# Fitting a Nanobody to an Acetyltransferase

An arginine on one strand of the target offers its positive charge to an aspartate of the starting nanobody. That target is ribosomal-protein-alanine N-acetyltransferase from Paracoccaceae.

Target sequence: MIAKALTETHALAFNDARPWSEQEFEELLKQNRVTLIGDAQSFILARQVADEIEILTLATHPSLHRQGYSTKNLENLVTQARENDASTIFLEVAADNRPAIALYDKAGFAQIATRPAYYARTHGAPVDALILQKKLDPA

Starting nanobody: EVQLVESGGGLVQTGDSLRLSCAASGSDLSDYDMAWFRQAPGKQRELVARVLSSDLTYYADFAKVRFTISRDTAKQTVYLQMSSLRPEDTAVYYCAVSRPRSYYWGQGTQVTVSS

Predicted complex (target, then binder):
Amino acid sequence: MIAKALTETHALAFNDARPWSEQEFEELLKQNRVTLIGDAQSFILARQVADEIEILTLATHPSLHRQGYSTKNLENLVTQARENDASTIFLEVAADNRPAIALYDKAGFAQIATRPAYYARTHGAPVDALILQKKLDPA
Amino acid sequence: EVQLVESGGGLVQTGDSLRLSCAASGSDLSDYDMAWFRQAPGKQRELVARVLSSDLTYYADFAKVRFTISRDTAKQTVYLQMSSLRPEDTAVYYCAVSRPRSYYWGQGTQVTVSS
Repeated sequence: MIAKALTETHALAFNDARPWSEQEFEELLKQNRVTLIGDAQSFILARQVADEIEILTLATHPSLHRQGYSTKNLENLVTQARENDASTIFLEVAADNRPAIALYDKAGFAQIATRPAYYARTHGAPVDALILQKKLDPA
Repeated sequence: EVQLVESGGGLVQTGDSLRLSCAASGSDLSDYDMAWFRQAPGKQRELVARVLSSDLTYYADFAKVRFTISRDTAKQTVYLQMSSLRPEDTAVYYCAVSRPRSYYWGQGTQVTVSS
């Protein structure tokens, strides 16, 4: 079942966040507006609502890190976003997730907002969620 | 279940102001974001403005100067104050509320701006 494999990769890729459950992946994958980009080992789960696409999560199995899979998945998402006439792609990322922030910055995302103290941490203060956005030109 | 009711639309002239309201009921929405979208004839629905559960706001480029989003948390209501209206603002305006895995829409209210 694809949802189970996604759950396993997501759990391995995130060490300071609540892991998403298999049921959560199943419920999202049932929605017509939700798209999986990539495969069970490296993926983006994205949702288009009106002219906006939200990256719900981006995960790459730790054994595949630093091989360009996340960058390639982002490039594919941008291509599909233009084909589907989206104006923007946005996401929320923990302020202490420096590798993900660097990935998105390099891909042309900019911070547009913050949710203060949004993510709980087992040991330490809550961290902000940064809202990052990439604007798209019409094709 | 969440129910959204928009009001305040209508026919106005270029340069007028108009205030849209969206009342939410059915659940406590204190941790939801609230937003306005619009859909002009022949175009896709587009974001106008969003107010986060933390009361921070975000606007589409076309709306930054002329439109203001706000919320009244006690009434669970979101507002869109529109000023200096132009014919290109003619659209159905939709209220939306969201969490990471939930999205709810209102039925829309028509705004028509005559020249």

Every structure and effect on binding here comes from computation, not experiment. Numbering runs sequentially along each chain, without an antibody scheme. Each step mutates the baseline, the best nanobody so far.

## Step 1

Problem: In CDR2, S54 grazes target T114 and P116. In CDR3, R101 forms a salt bridge with target E24 and rests against L28. What does S54→G + R101→K do?

Solution: Predicted binding is essentially unchanged, and the baseline stays. G54 makes no lasting contact. K101 keeps the bridge and touches target W20 and L28, near the like-charged R18, suggesting that either cation can serve.

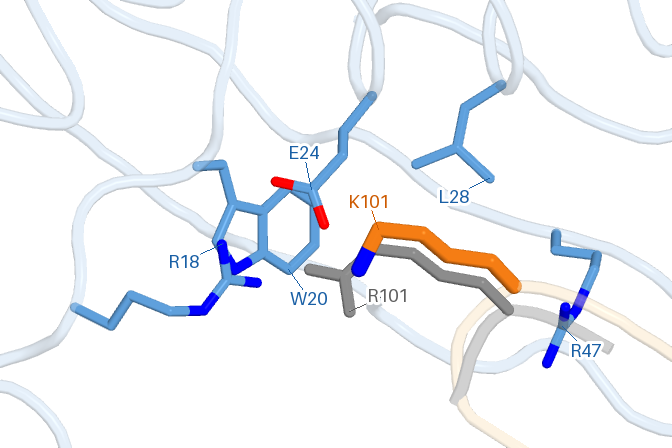
R101→K, old side chain gray and new orange, with target R18, W20, E24, L28 and R47 in blue. Throughout, dashed lines are the polar contacts of just the one model drawn; the text counts only contacts that most of the models share.

## Step 2

Problem: In CDR1, D33 pairs with target R115 while lying near the acidic E92. How does D33→E fare?

Solution: The modelled interaction gets much weaker, with no reliable placement of the nanobody. Charge is conserved, so the extra length may misalign the bridge or crowd target E92.

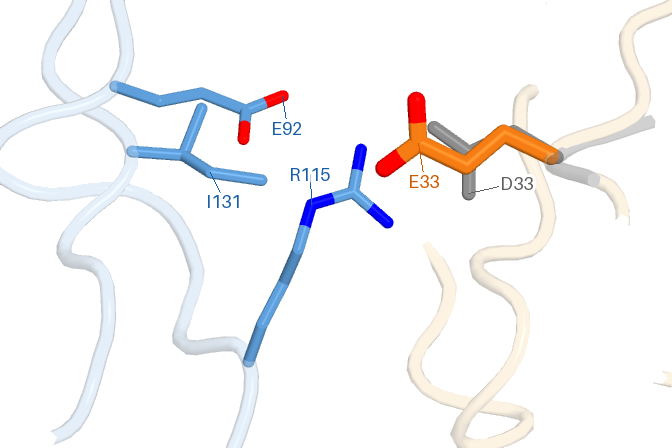
D33→E overlaid on the baseline pose, with target E92, R115 and I131.

## Step 3

Problem: R50 in CDR2 forms a salt bridge with target E52. What follows from R50→Y?

Solution: Predicted binding is sharply reduced, and the pose is uncertain. Neutral tyrosine cannot form the bridge, a likely cause.

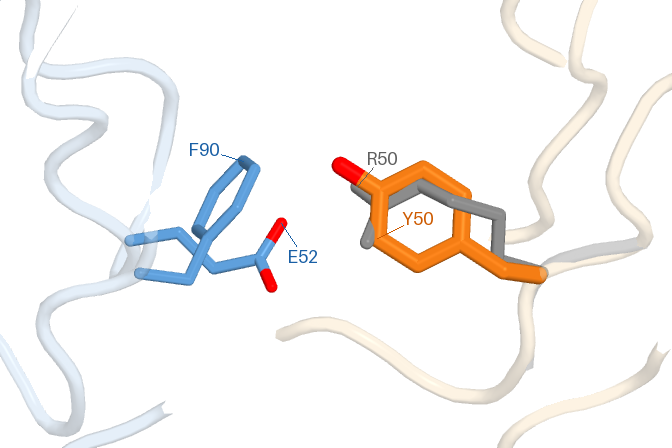
R50→Y overlaid on the baseline pose, with target E52 and F90.

## Step 4

Problem: Y58 in CDR2 leans on target I112. What is the effect of Y58→R?

Solution: It is predicted to diminish binding greatly, leaving no dependable pose. A long cation may suit this hydrophobic neighbor poorly.

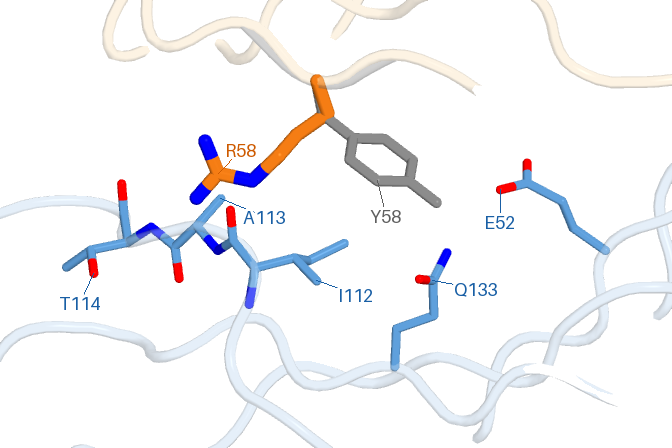
Y58→R overlaid on the baseline pose, with target E52, I112 and Q133.

## Step 5

Problem: S53 and S54 skim target T114 to P116, binder L56 meets target T114, and R101 contacts target E24 and L28. How does S53→R + S54→T + L56→I + R101→S compare?

Solution: The modelled interaction gets far weaker, and no clear arrangement emerges. Losing the bridge to target E24 or placing arginine beside target R115 could contribute.

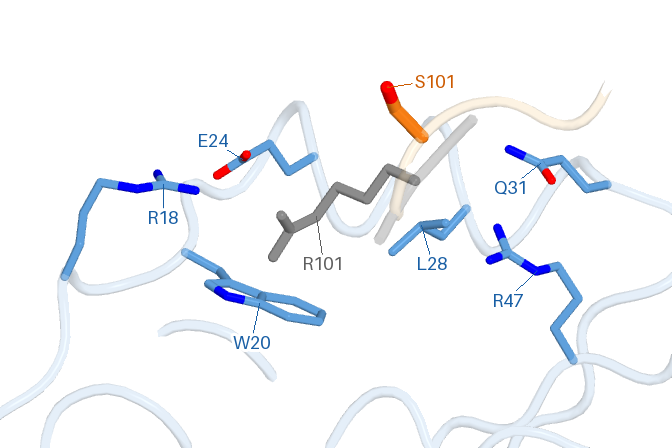
R101→S with target R18, W20, E24 and L28.

## Step 6

Problem: Binder L56, R101 and Y103 touch target T114, E24 and V49 respectively, while P100's backbone hydrogen-bonds to target R47. What about L56→Q + P100→F + R101→V + Y103→M?

Solution: Predicted binding is greatly reduced, without a trustworthy pose. The bridge to target E24 is again impossible, but no single mutation can be blamed.

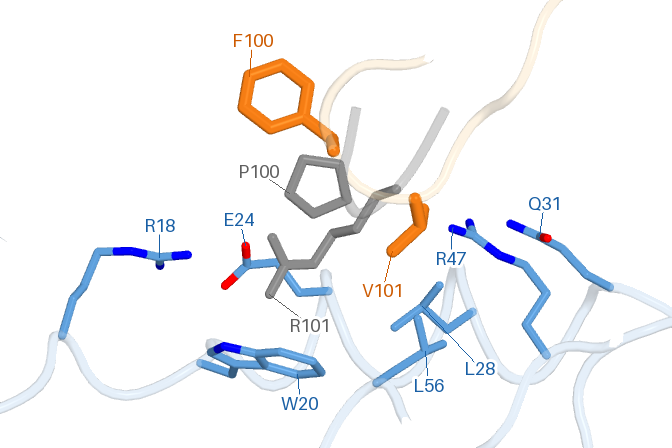
R101→V + P100→F overlaid on the baseline pose, with target W20, E24, L28 and R47.

## Step 7

Problem: S54 only brushes target T114 and P116. What does S54→E do?

Solution: It is predicted to boost binding and joins the baseline. The glutamate forms a salt bridge with target R115, which probably outweighs the loss of binder L56's packing against target T114.

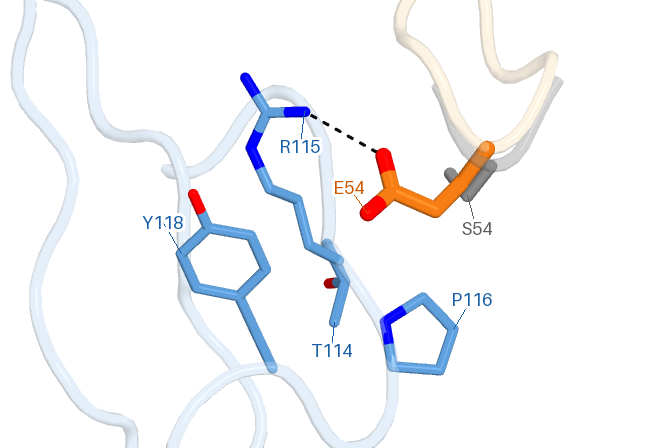
S54→E with target T114, R115, P116 and Y118.

## Step 8

Problem: S53 makes glancing contact with target R115. How does S53→Y fare?

Solution: The modelled interaction gets much weaker, and the nanobody finds no settled position. The bulky ring may crowd the charge pairs around target R115.

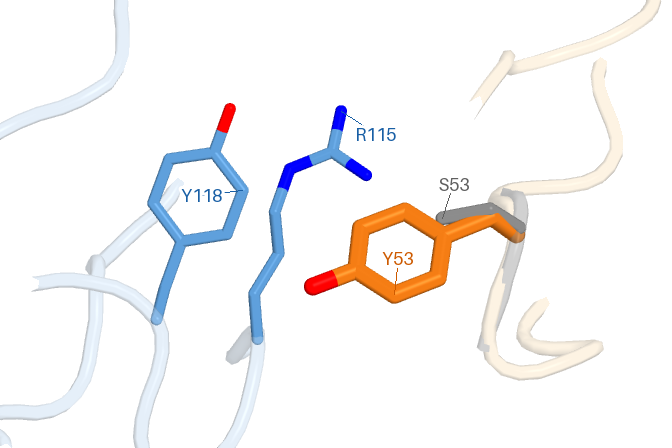
S53→Y with target R115 and Y118.

## Step 9

Problem: Binder L56 now scarcely reaches target T114, and Y58 rests on target I112. What follows from L56→E + Y58→N?

Solution: Predicted binding is sharply reduced. With no reliable pose, there are no contacts to explain why.

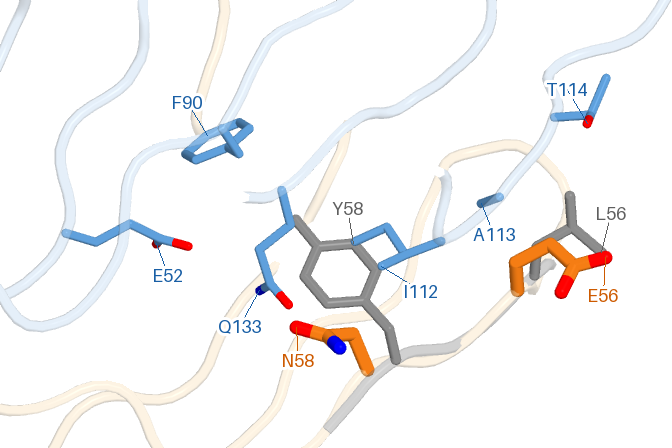
L56→E + Y58→N with target I112, A113, T114 and Q133.

## Step 10

Problem: Binder L29 has no stable contact, L52 lies against target R115 and I131, binder L56 grazes target T114, and P100's backbone bonds to target R47. What does L29→F + L52→F + L56→E + P100→F do?

Solution: Predicted binding is improved, and all four enter the baseline. F52 covers target A113 and I131. E56 touches target A113 and hydrogen-bonds to T114's backbone. F100 keeps its backbone bond and meets target W20, while F29 remains unengaged. Binder S53 and Y58 gain hydrogen bonds to target R115 and Q133 respectively. Aromatic packing and added hydrogen bonds plausibly help, though no mutation is isolated.

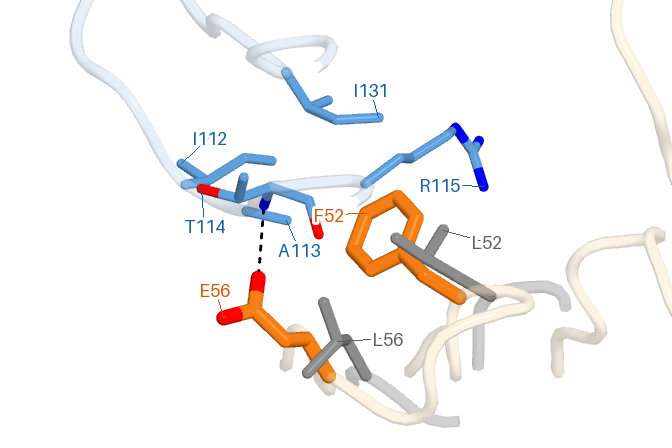
L52→F + L56→E with target A113, T114, R115 and I131.

## Step 11

Problem: F100 sits against target W20, its backbone bonded to target R47. What is the effect of F100→V?

Solution: The modelled interaction gets weaker. Valine retains both contacts, but probably covers the tryptophan less well than a flat ring does.

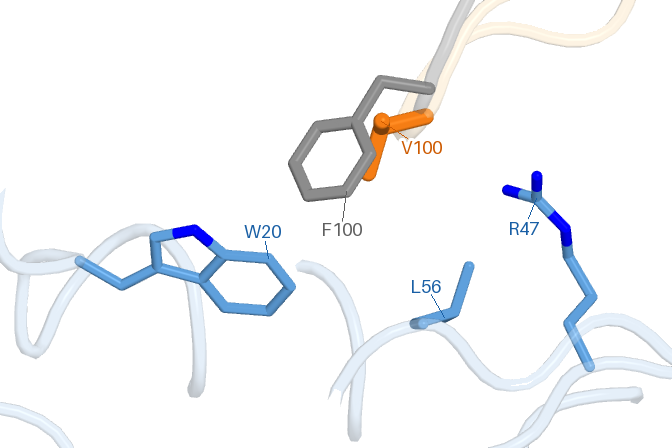
F100→V with target W20, R47 and L56.

## Step 12

Problem: Binder D33 and E54 pair with target R115, F52 meets target A113 and I131, and F100 meets target W20 and R47. How does D33→Y + F52→Y + E54→P + F100→P compare?

Solution: The set is predicted to diminish binding greatly and yields no convincing pose. Removing both acidic partners of target R115 is one plausible cause.

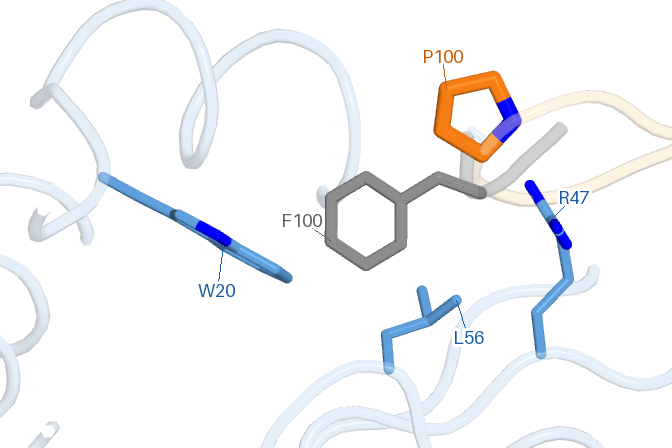
F100→P overlaid on the baseline pose, with target W20, R47 and L56.

## Step 13

Problem: Binder S53 and E54 hold target R115, F100 touches target W20, and R101 pairs with target E24. What about S53→K + E54→L + F100→L + R101→T?

Solution: Predicted binding is greatly reduced. K53 and L54 contact target Y118, L100 meets target W20, L28 and L56, and T101 meets target E24, E27, L28 and Q31. These contacts apparently cannot offset the lost salt bridges and lost hydrogen bonds to the target backbone at D51 and T114.

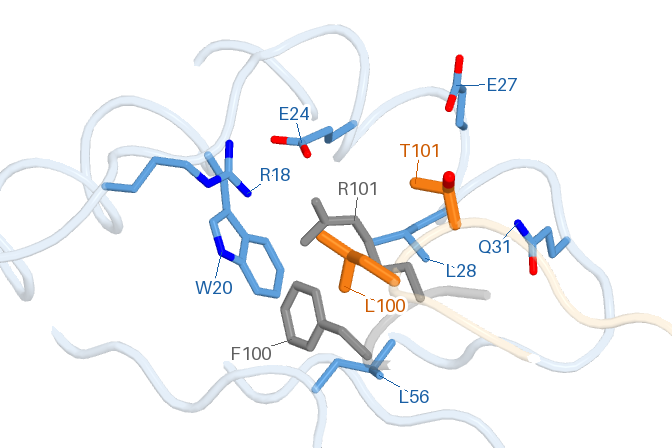
R101→T + F100→L with target W20, E24, E27, L28, Q31 and L56.

## Step 14

Problem: R50 pairs with target E52, while E56 touches target A113 and bonds to T114's backbone. What does R50→K + E56→Y do?

Solution: The modelled interaction gets far weaker. K50 keeps the bridge, and Y56 keeps the packing but loses the hydrogen bond. Contacts appear at target F90 and Y118 as some framework contacts with target D51 and E52 vanish, suggesting an unfavorable shift of the nanobody.

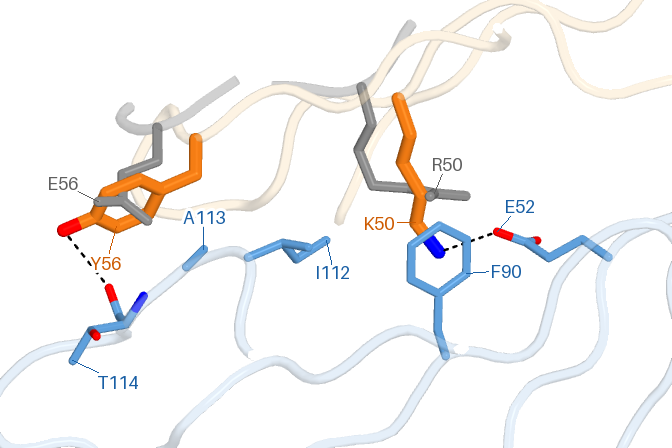
E56→Y + R50→K with target E52, F90, A113 and T114.

## Step 15

Problem: Y58 lies against target I112 and Q133, hydrogen-bonding to the latter, and binder S102 has no regular partner. How does Y58→N + S102→E fare?

Solution: The modelled interaction gets stronger, and both join the baseline. N58 still touches target I112 and bonds to Q133, binder E102 stays unengaged, and F100 loses its bond to target R47. These contacts do not explain the gain. E56 and N58 together fare badly in step 9, so their surroundings seem to matter.

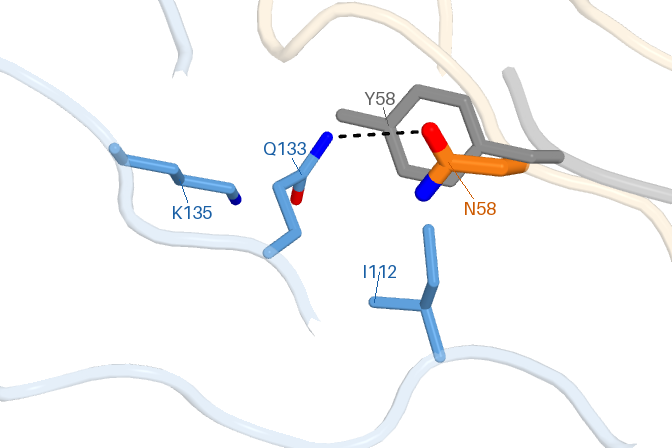
Y58→N with target I112, Q133 and K135.

## Step 16

Problem: Binder E54 bridges to target R115 and touches P116, while binder N58 meets target I112 and bonds to Q133. What follows from E54→Y + N58→T?

Solution: Predicted binding is reduced. Both replacements preserve the packing, so the missing salt bridge, hydrogen bond or both are probably responsible.

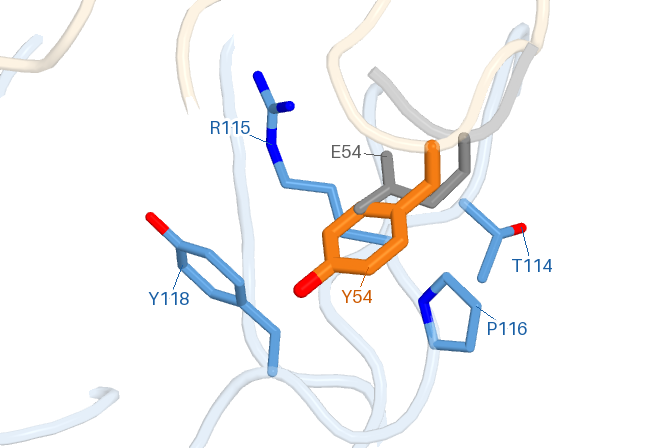
E54→Y with target T114, R115, P116 and Y118.

## Step 17

Problem: F52 covers target A113 and I131, and E56 engages target A113 and T114. What is the effect of F52→I + E56→G?

Solution: The pair is predicted to diminish binding. I52 retains only target A113, and G56 loses steady contact, which likely loosens CDR2's hold on these strands.

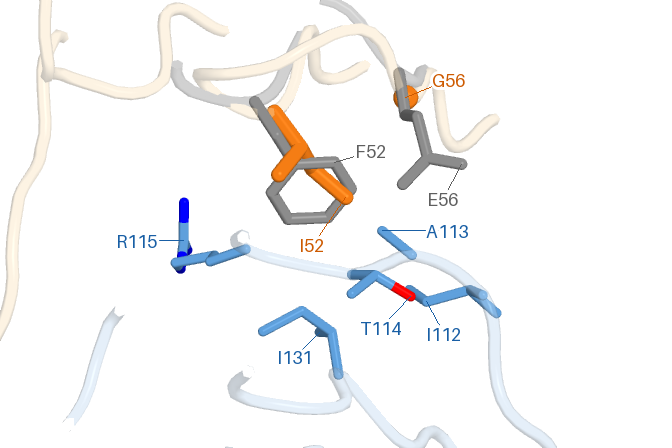
F52→I + E56→G with target A113, T114, R115 and I131.

## What the target wants

The best design comes from step 15 and carries L29→F + L52→F + S54→E + L56→E + Y58→N + P100→F + S102→E. Its interface is confidently modelled, and predicted binding is greatly improved over the start.

Final nanobody: EVQLVESGGGLVQTGDSLRLSCAASGSDFSDYDMAWFRQAPGKQRELVARVFSEDETNYADFAKVRFTISRDTAKQTVYLQMSSLRPEDTAVYYCAVSRFREYYWGQGTQVTVSS

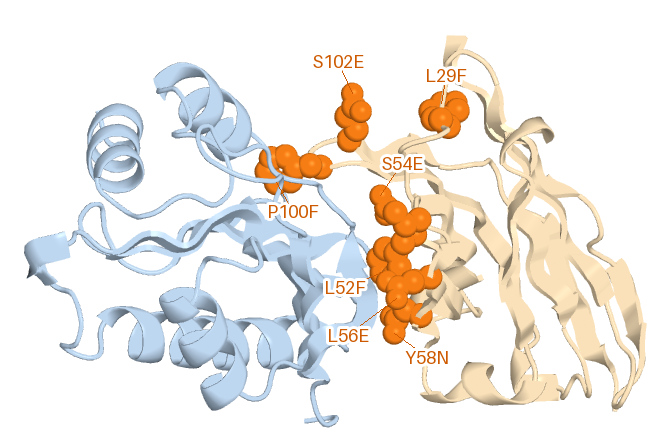
The final complex, target pale blue and binder pale orange, with mutated side chains as orange spheres.

The predictions favor surrounding target R115 with aspartate at binder position 33, serine at 53 and glutamate at 54. They also favor arginine at 50 for target E52 and a cation at 101 for target E24. Phenylalanine suits 100, against target W20, and probably 52, over target A113 and I131. Hydrogen-bonding side chains at 56 and 58 suit target T114 and Q133, depending on context. The unmutated framework, including F37, Q44 to L47 and W105, holds target V49 to E52.

The predictions disfavor glutamate at 33, tyrosine at 50 or 53, arginine at 58, valine at 100, and trading salt bridges for packing alone.